# Nanobody variants against archaeal Rpo11

Target, the archaeal DNA-directed RNA polymerase subunit Rpo11: MSREGKTLRLGLKNHSTTIIEPLIQELNQNEDVEYCRYIVDHPDLDDPYLEVRVRNGTPEEALKKASAAVGEYFSSISE

Starting nanobody: ELQLVESGGGLVQAGGSLTVSCAASGRVLLILFMGWSRQAPGKERELVAGIAADGRIYYADTVKGRFTISRDNAKNTLYLQMNSLKPEDTAMYYCAALAIGLSPTLSEYWGQGTQVTVSG

The two are predicted to dock like this:
Amino acid sequence: MSREGKTLRLGLKNHSTTIIEPLIQELNQNEDVEYCRYIVDHPDLDDPYLEVRVRNGTPEEALKKASAAVGEYFSSISE
Amino acid sequence: ELQLVESGGGLVQAGGSLTVSCAASGRVLLILFMGWSRQAPGKERELVAGIAADGRIYYADTVKGRFTISRDNAKNTLYLQMNSLKPEDTAMYYCAALAIGLSPTLSEYWGQGTQVTVSG
């Protein structure tokens, strides 16, 4: 886990963009989250990563809260 | 790497009950979500139940009231208790997880599945 202070950088592997977008939306609506960004430095060469910065608490705590949206998002689109 | 192994599938009569299990092993930093998906022949995978890292539980409308998901943290095992089974519940049941691995990466992990067949 690549973390400096209030900022966490997290690689993305074997992921669905369908799951990542709702996760990003939940993180950016969280009052404790300053920002959450999906980043690709070199689209042809590099894997994407997620950068999460918080005002309060830890990025890991914010990720745990946002993970609940995964189930709710799937129920809204799996029909 | 996280590894998921399902067990407990089998043949059951309509109206019956069955519990499937998913044993999680391997090294991972954080599991954000674990759940059960199912796929019947010729159909798309459907997420039927899940547990998020904050403890929130999800059920699909098609199984709500009949299925119960639970997790034994001491054993790293996820359970799906299936009651009042119908022939339409016949499917391969897959354990799935969204987790942060050691390099730190967010990844989806899937088991190989366990078959549940409901006759009648």
């Amino acid at each position: 886990m690549s973390r400096e202070g209030k900022t966490l950088r997290l690689g993305l592997k074997n992921h669905s963009t369908t799951i990542i977008e709702p996760l990003i939306q939940e993180l950016n609506q969280n009052e404790d989250v300053e920002y959450c960004r999906y980043i690709v430095d070199h689209p042809d060469l590099d894997d994407p990563y997620l950068e999460v910065r918080v005002r309060n608490g830890t990025p890991e705590e914010a990720l745990k809260k946002a993970s609940a949206a995964v189930g709710e998002y799937f129920s809204s689109i799996s029909e | 790497e996280l590894q998921l192994v399902e067990s407990g599938g089998g043949l059951v009569q309509a109206g019956g009950s069955l519990t499937v299990s998913c044993a999680a092993s391997g090294r991972v930093l954080l599991i954000l979500f674990m759940g059960w998906s199912r796929q019947a022949p010729g159909k798309e995978r459907e997420l039927v139940a899940g547990i998020a890292a904050d403890g929130r539980i999800y059920y699909a409308d098609t199984v709500k009231g009949r299925f119960t998901i639970s997790r034994d943290n001491a054993k790293n095992t996820l359970y799906l208790q299936m009651n009042s089974l119908k022939p339409e519940d016949t499917a391969m049941y897959y354990c799935a997880a969204l987790a942060i691995g050691l390099s730190p990466t967010l990844s989806e992990y899937w088991g190989q599945g366990t078959q549940v067949t409901v006759s009648g």

All structures and binding outcomes here are computed, not measured. Numbering runs sequentially along each chain, without an antibody scheme, and residues belong to the binder unless marked as the target's.

The site combines helices and a strand. CDR1 and CDR2 lie against the target helix carrying K64, S67, A68 and G71, while framework L47 meets target F74. CDR3 forms backbone hydrogen bonds with target G11, K13 and N14, along the strand and the loop after it.

## 1. D54N+P104G

The short version for D54N+P104G: worse predicted binding than the starting parent. There, D54 grazes the target helix and P104 hydrogen-bonds to target G11, backbone to backbone. The variant cannot be placed reliably. Glycine may loosen a loop that proline stiffens, though the two changes are not separated.

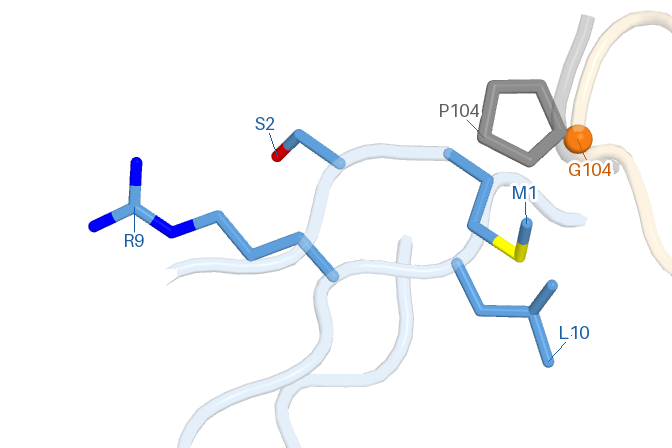
P104G near target M1, S2, R9 and L10, with the old side chain gray, the new orange and target residues blue. In every panel, a dashed line is a polar contact in that particular model; some don't hold up in repeat predictions, and the text doesn't count them.

## 2. F33M+L106Q

Our model suggests that F33M+L106Q severely hinders recognition of the target. In the parent, F33 covers target V70 and G71, and L106 nestles against target L10 and L12. No dependable complex emerges, plausibly because one nonpolar patch loses a flat ring and the other receives a polar amide.

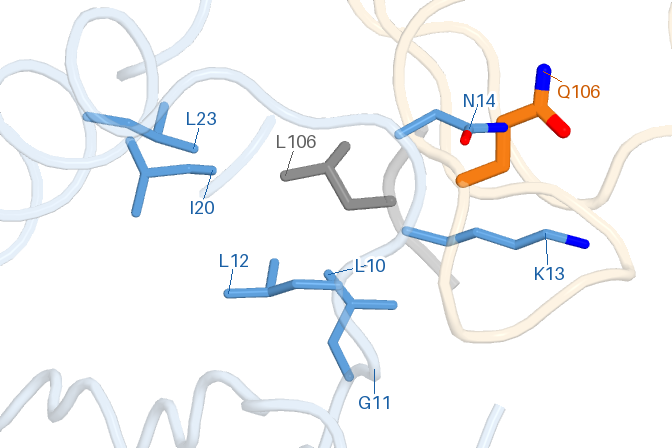
L106Q overlaid on the parent's pose, near target L10, L12, I20 and L23.

## 3. Y58I+P104L

For Y58I+P104L, predicted binding improves relative to the parent. L104 keeps the backbone bond to target G11, adds one to target M1, and rests against target M1, S2 and L8. S103 also gains a backbone bond to target M1. I58 gives up tyrosine's contact with target G71 and only skims target A68 and E72. The broader CDR3 contact may help, as may the smaller residue at 58. Both changes carry forward.

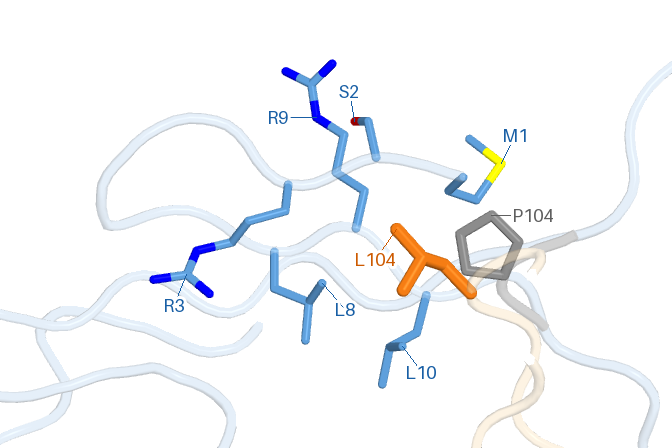
P104L beside target M1, S2 and L8.

## 4. L102E

Given L102E, the variant is expected to roughly equal the parent in binding. Neither leucine nor glutamate holds a lasting target contact at this CDR3 position, which probably explains why a charge is tolerated. The parent stays.

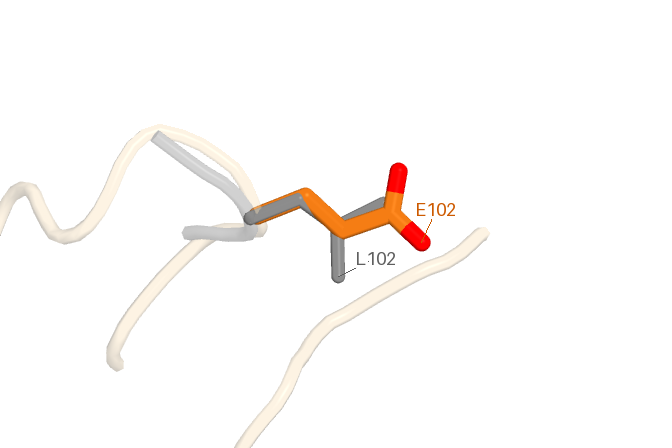
L102E, with no target residue near enough to draw.

## 5. A53Y

In short, A53Y is predicted to bind far worse. A53 in CDR2 sits against target K64, and its backbone hydrogen-bonds to target S67. The variant has no reliable placement, suggesting that such a close approach leaves no room for a ring.

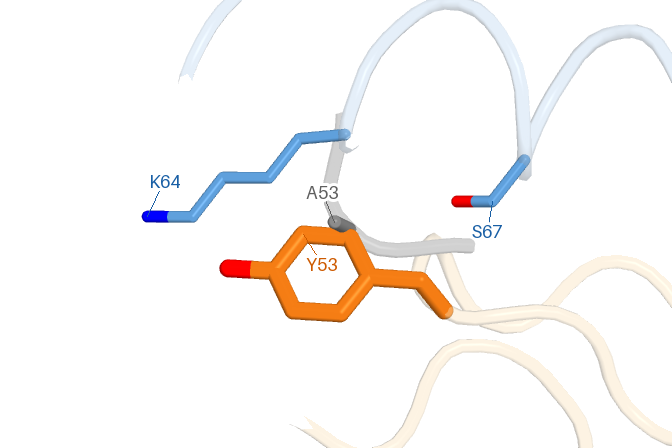
A53Y beside target K64 and S67.

## 6. S103P+L104P

Our model suggests that S103P+L104P has little effect on recognition. Both positions lose their backbone bonds to target M1, but P104 still contacts target M1 and L8 and bonds to target G11. L47 picks up target S75, and L106 picks up target L10, perhaps compensating. Leucine at 104 appears replaceable in this setting, but the parent stays.

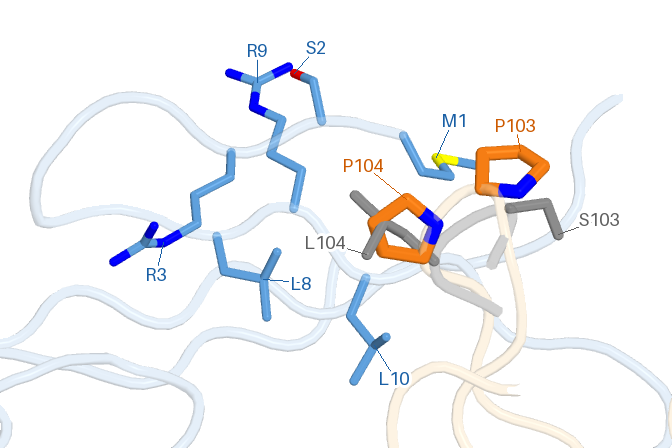
S103P+L104P near target M1, S2 and L8.

## 7. L30S+I57T

For L30S+I57T, predicted binding weakens. L30 lies against target K64, whose long side chain offers nonpolar surface, while the short, polar serine hardly reaches it. L32 also loses target L63. Position 57 makes no stable contact in either form, so L30S is the likelier cause, though it is not isolated.

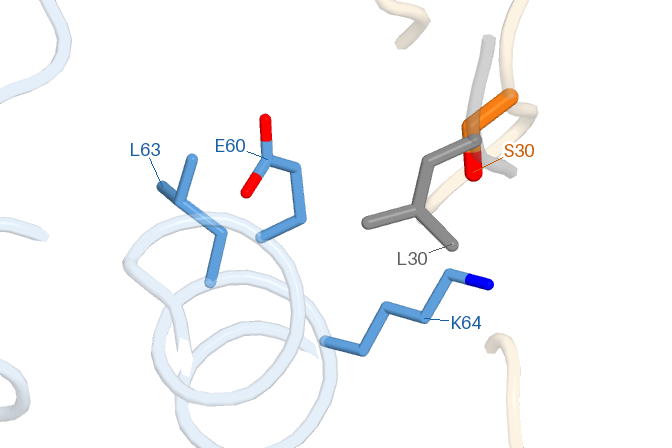
L30S near target E60, L63 and K64.

## 8. I100F+L106I

Given I100F+L106I, the variant is expected to fall far short of the parent. I100 normally meets target L10, while L106 contacts target L12 and pairs its backbone with target G11 and K13. Both replacements are hydrophobic, yet no trustworthy pose results. Shape probably matters here, since phenylalanine adds bulk and isoleucine branches closer to the backbone.

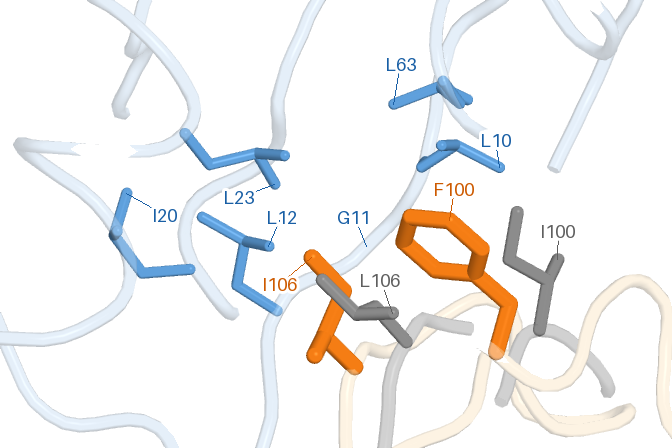
I100F+L106I among target L10, L12, I20, L23 and L63.

## 9. R56I+L98P

The short version for R56I+L98P: much worse predicted binding. In the parent, R56 leans on target A68, and L98 on target V70 and F74. The variant's contacts are unresolved. Proline may distort the base of CDR3, and isoleucine lacks arginine's reach.

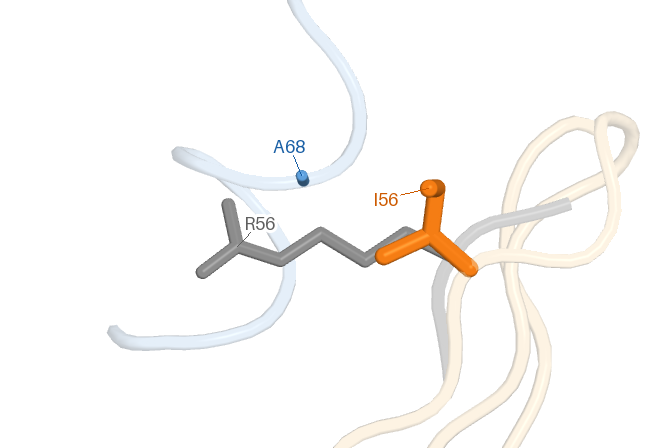
R56I overlaid on the parent's pose, beside target A68.

## 10. A96V+L106E

Our model suggests that A96V+L106E strongly hinders recognition. The parent's A96 touches target F74 and its L106 touches target L12, but the variant finds no settled position. Burying a carboxylate among nonpolar residues is probably costly, and valine may add crowding.

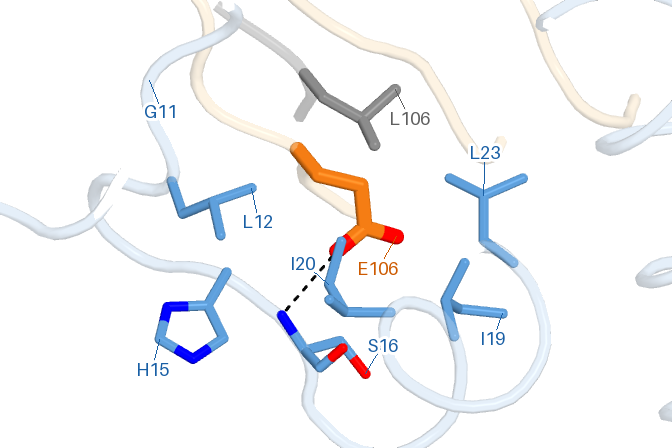
L106E near target L12, I19, I20 and L23.

## 11. L104G+S107G

For L104G+S107G, predicted binding is greatly weakened. The changes remove the leucine that meets target M1, S2 and L8, and a serine that brushes target K13. No reliable complex forms in the model. Two glycines may leave this backbone-pairing stretch too flexible.

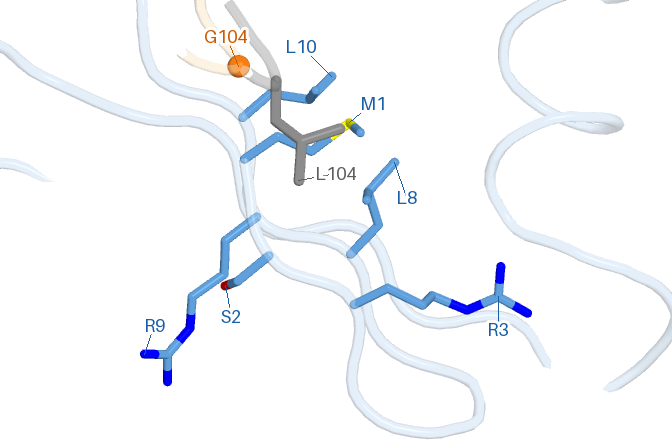
L104G near target M1, S2 and L8.

## 12. L104G+T105I

Given L104G+T105I, binding is expected to fall short of the parent's. G104 retains only the bond to target G11, and the backbone bonds from S103 to target M1 and from L106 to target K13 disappear. I105 extends its contact from target K13 to target G11 and L12, while L47 gains target S75 and E108 gains target F74. The added packing apparently cannot offset the looser anchoring.

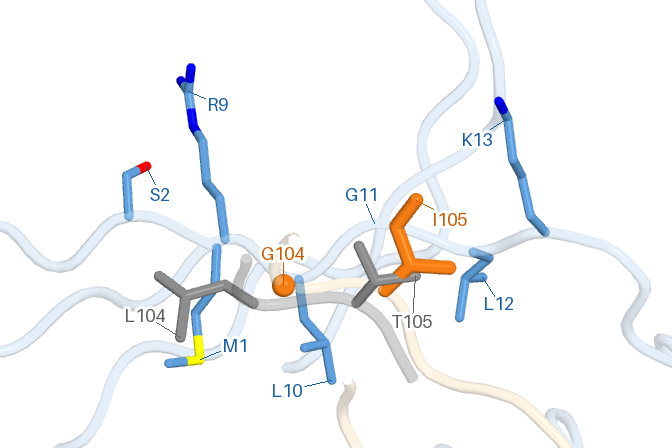
L104G+T105I beside target M1, G11, L12 and K13.

## 13. D54N+I58Y

In short, D54N+I58Y is predicted to bind worse. N54 gains a hydrogen bond from its backbone to target S67, and the restored tyrosine trades faint contact with target A68 and E72 for faint contact with target S75. However, A52 loses target A68, and L106 loses its bond to target K13. Either change may shift how the binder sits.

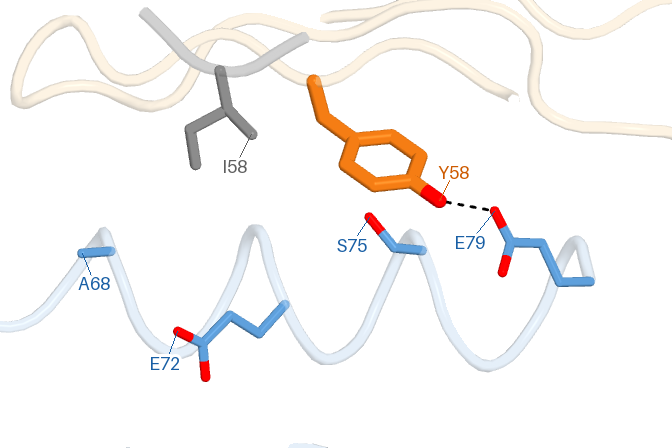
I58Y near target A68, E72, S75 and E79.

## 14. L30R+L106D

Our model suggests that L30R+L106D sharply impairs recognition. The leucines contacting target K64 and L12 both become charged, and the binder's placement is uncertain. Arginine may repel the lysine, while aspartate is short and poorly suited to a hydrophobic patch.

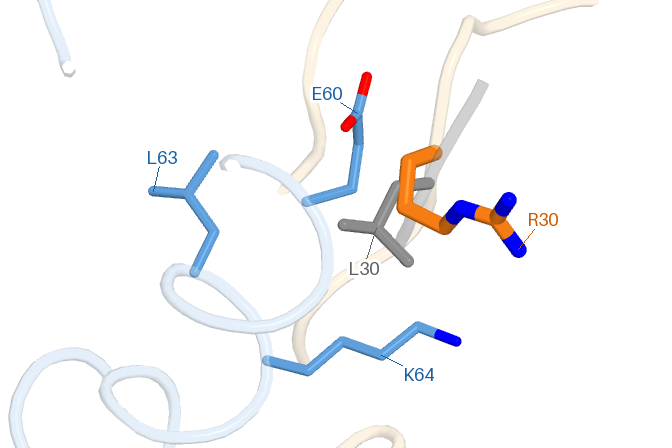
L30R overlaid on the parent's pose, near target E60, L63 and K64.

## 15. A52M

For A52M, predicted binding drops far below the parent's. A52 fits against target S67 and A68, and methionine yields no dependable pose. As at position 53, the helix seems too close to admit a large side chain.

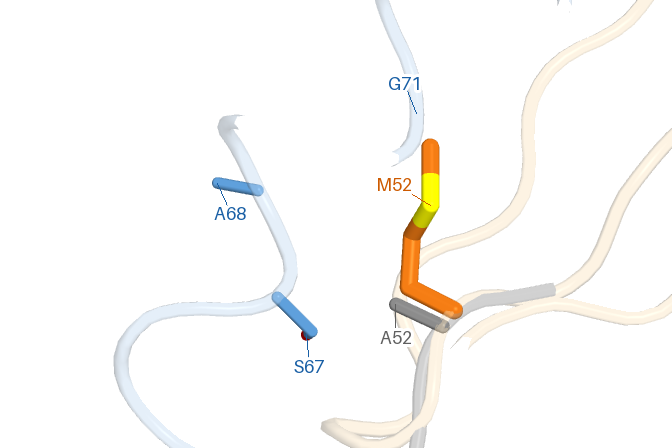
A52M beside target S67, A68 and G71.

## 16. L29Y

Given L29Y, the variant is expected to surpass the parent in binding. L29 has no persistent contact in this parent, whereas tyrosine both lies against target E60 and hydrogen-bonds to it. Its length and hydroxyl plausibly suit this acidic residue. Elsewhere, L47 gains target S75 and L32 loses its packing against target S67. The change carries forward.

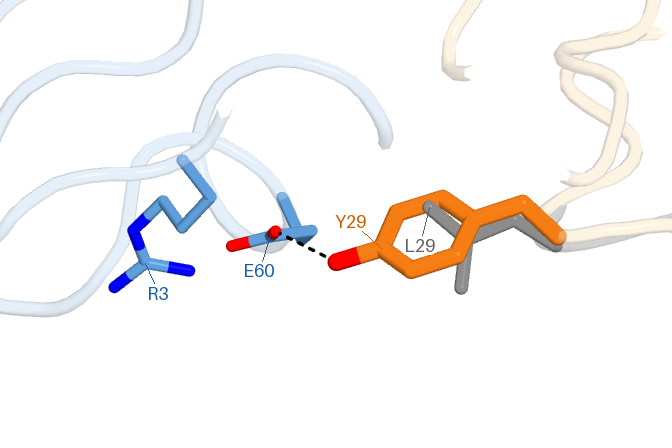
L29Y near target R3 and E60.

## 17. F33L+A52Y

The short version for F33L+A52Y: far worse predicted binding. The parent's F33 spans target V70, G71 and F74, with A52 against target S67 and A68. The variant cannot be positioned with confidence. Crowding at 52 would agree with A52M, and losing the ring at 33 may contribute.

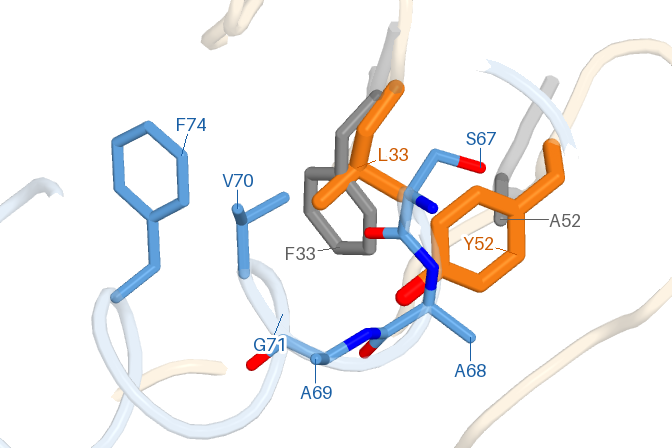
F33L+A52Y overlaid on the parent's pose, along target S67, A68, V70, G71 and F74.

## 18. V28I+G101L

Our model suggests that V28I+G101L enhances recognition. Neither position holds a consistent target contact before or after. L32 regains its packing against target S67 and A96 meets target F74, while T105 loses target G11. The contacts do not clearly explain the gain, which may be indirect. Both changes carry forward.

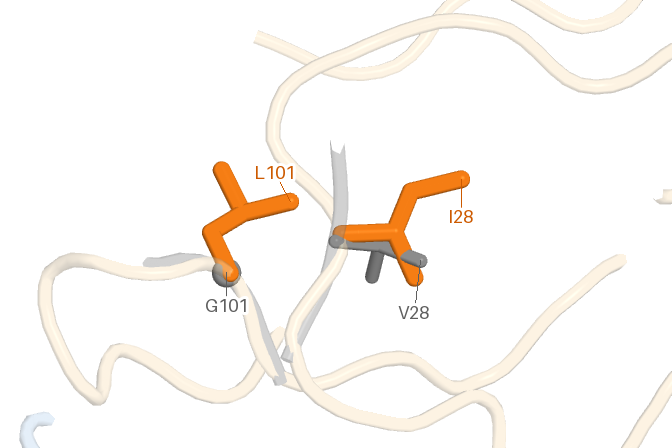
V28I+G101L, with no target residue near enough to draw.

## 19. T105I+S107G

For T105I+S107G, predicted binding is essentially unchanged. I105 keeps target K13 and adds target G11. G107 largely lets go of target K13 as Y109 picks it up, and S103 loses its bond to target M1. Gains and losses appear to cancel, and the parent stays.

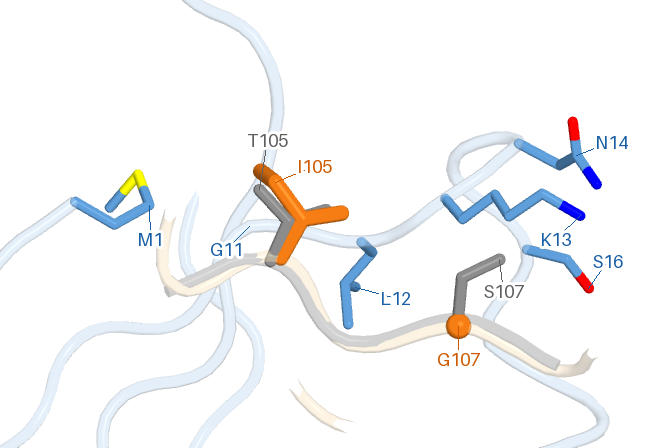
T105I+S107G near target G11, L12, K13 and N14.

## The best design and what the target wants

The best design is variant 18: ELQLVESGGGLVQAGGSLTVSCAASGRIYLILFMGWSRQAPGKERELVAGIAADGRIIYADTVKGRFTISRDNAKNTLYLQMNSLKPEDTAMYYCAALAILLSLTLSEYWGQGTQVTVSG

It carries V28I+L29Y+Y58I+G101L+P104L and is predicted to bind far better than the start, with a confidently modelled interface.

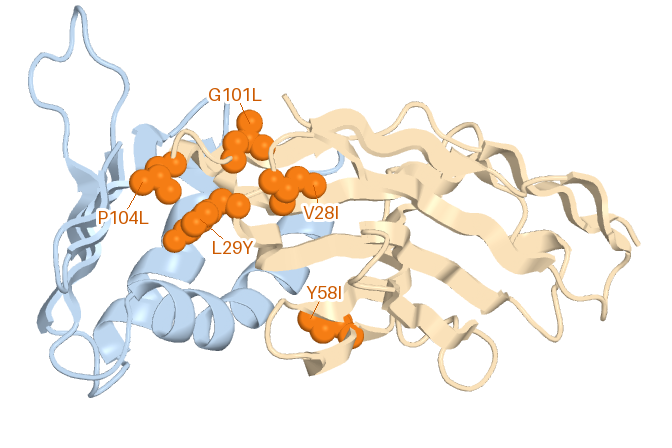
The final complex, with the target pale blue, the binder pale orange and side chains that differ from the start as orange spheres.

Along the target helix, the predictions favor small residues at 52 and 53 and a tyrosine at 29 that reaches target E60, each supported by a single change. Paired changes suggest keeping L30 against target K64, and the hydrophobic F33, A96 and L98 around target V70 and F74.

Along the target strand, the predictions favor CDR3 backbone pairing with target G11 and K13, supported by I100, leucine at 106, and leucine at 104 (or proline alongside P103). Every replacement of L106 fares far worse, although each comes with a second change. Position 102 tolerates glutamate. The predictions argue against bulk at 52 or 53, glycine at 104, and polar, charged or beta-branched side chains at 106.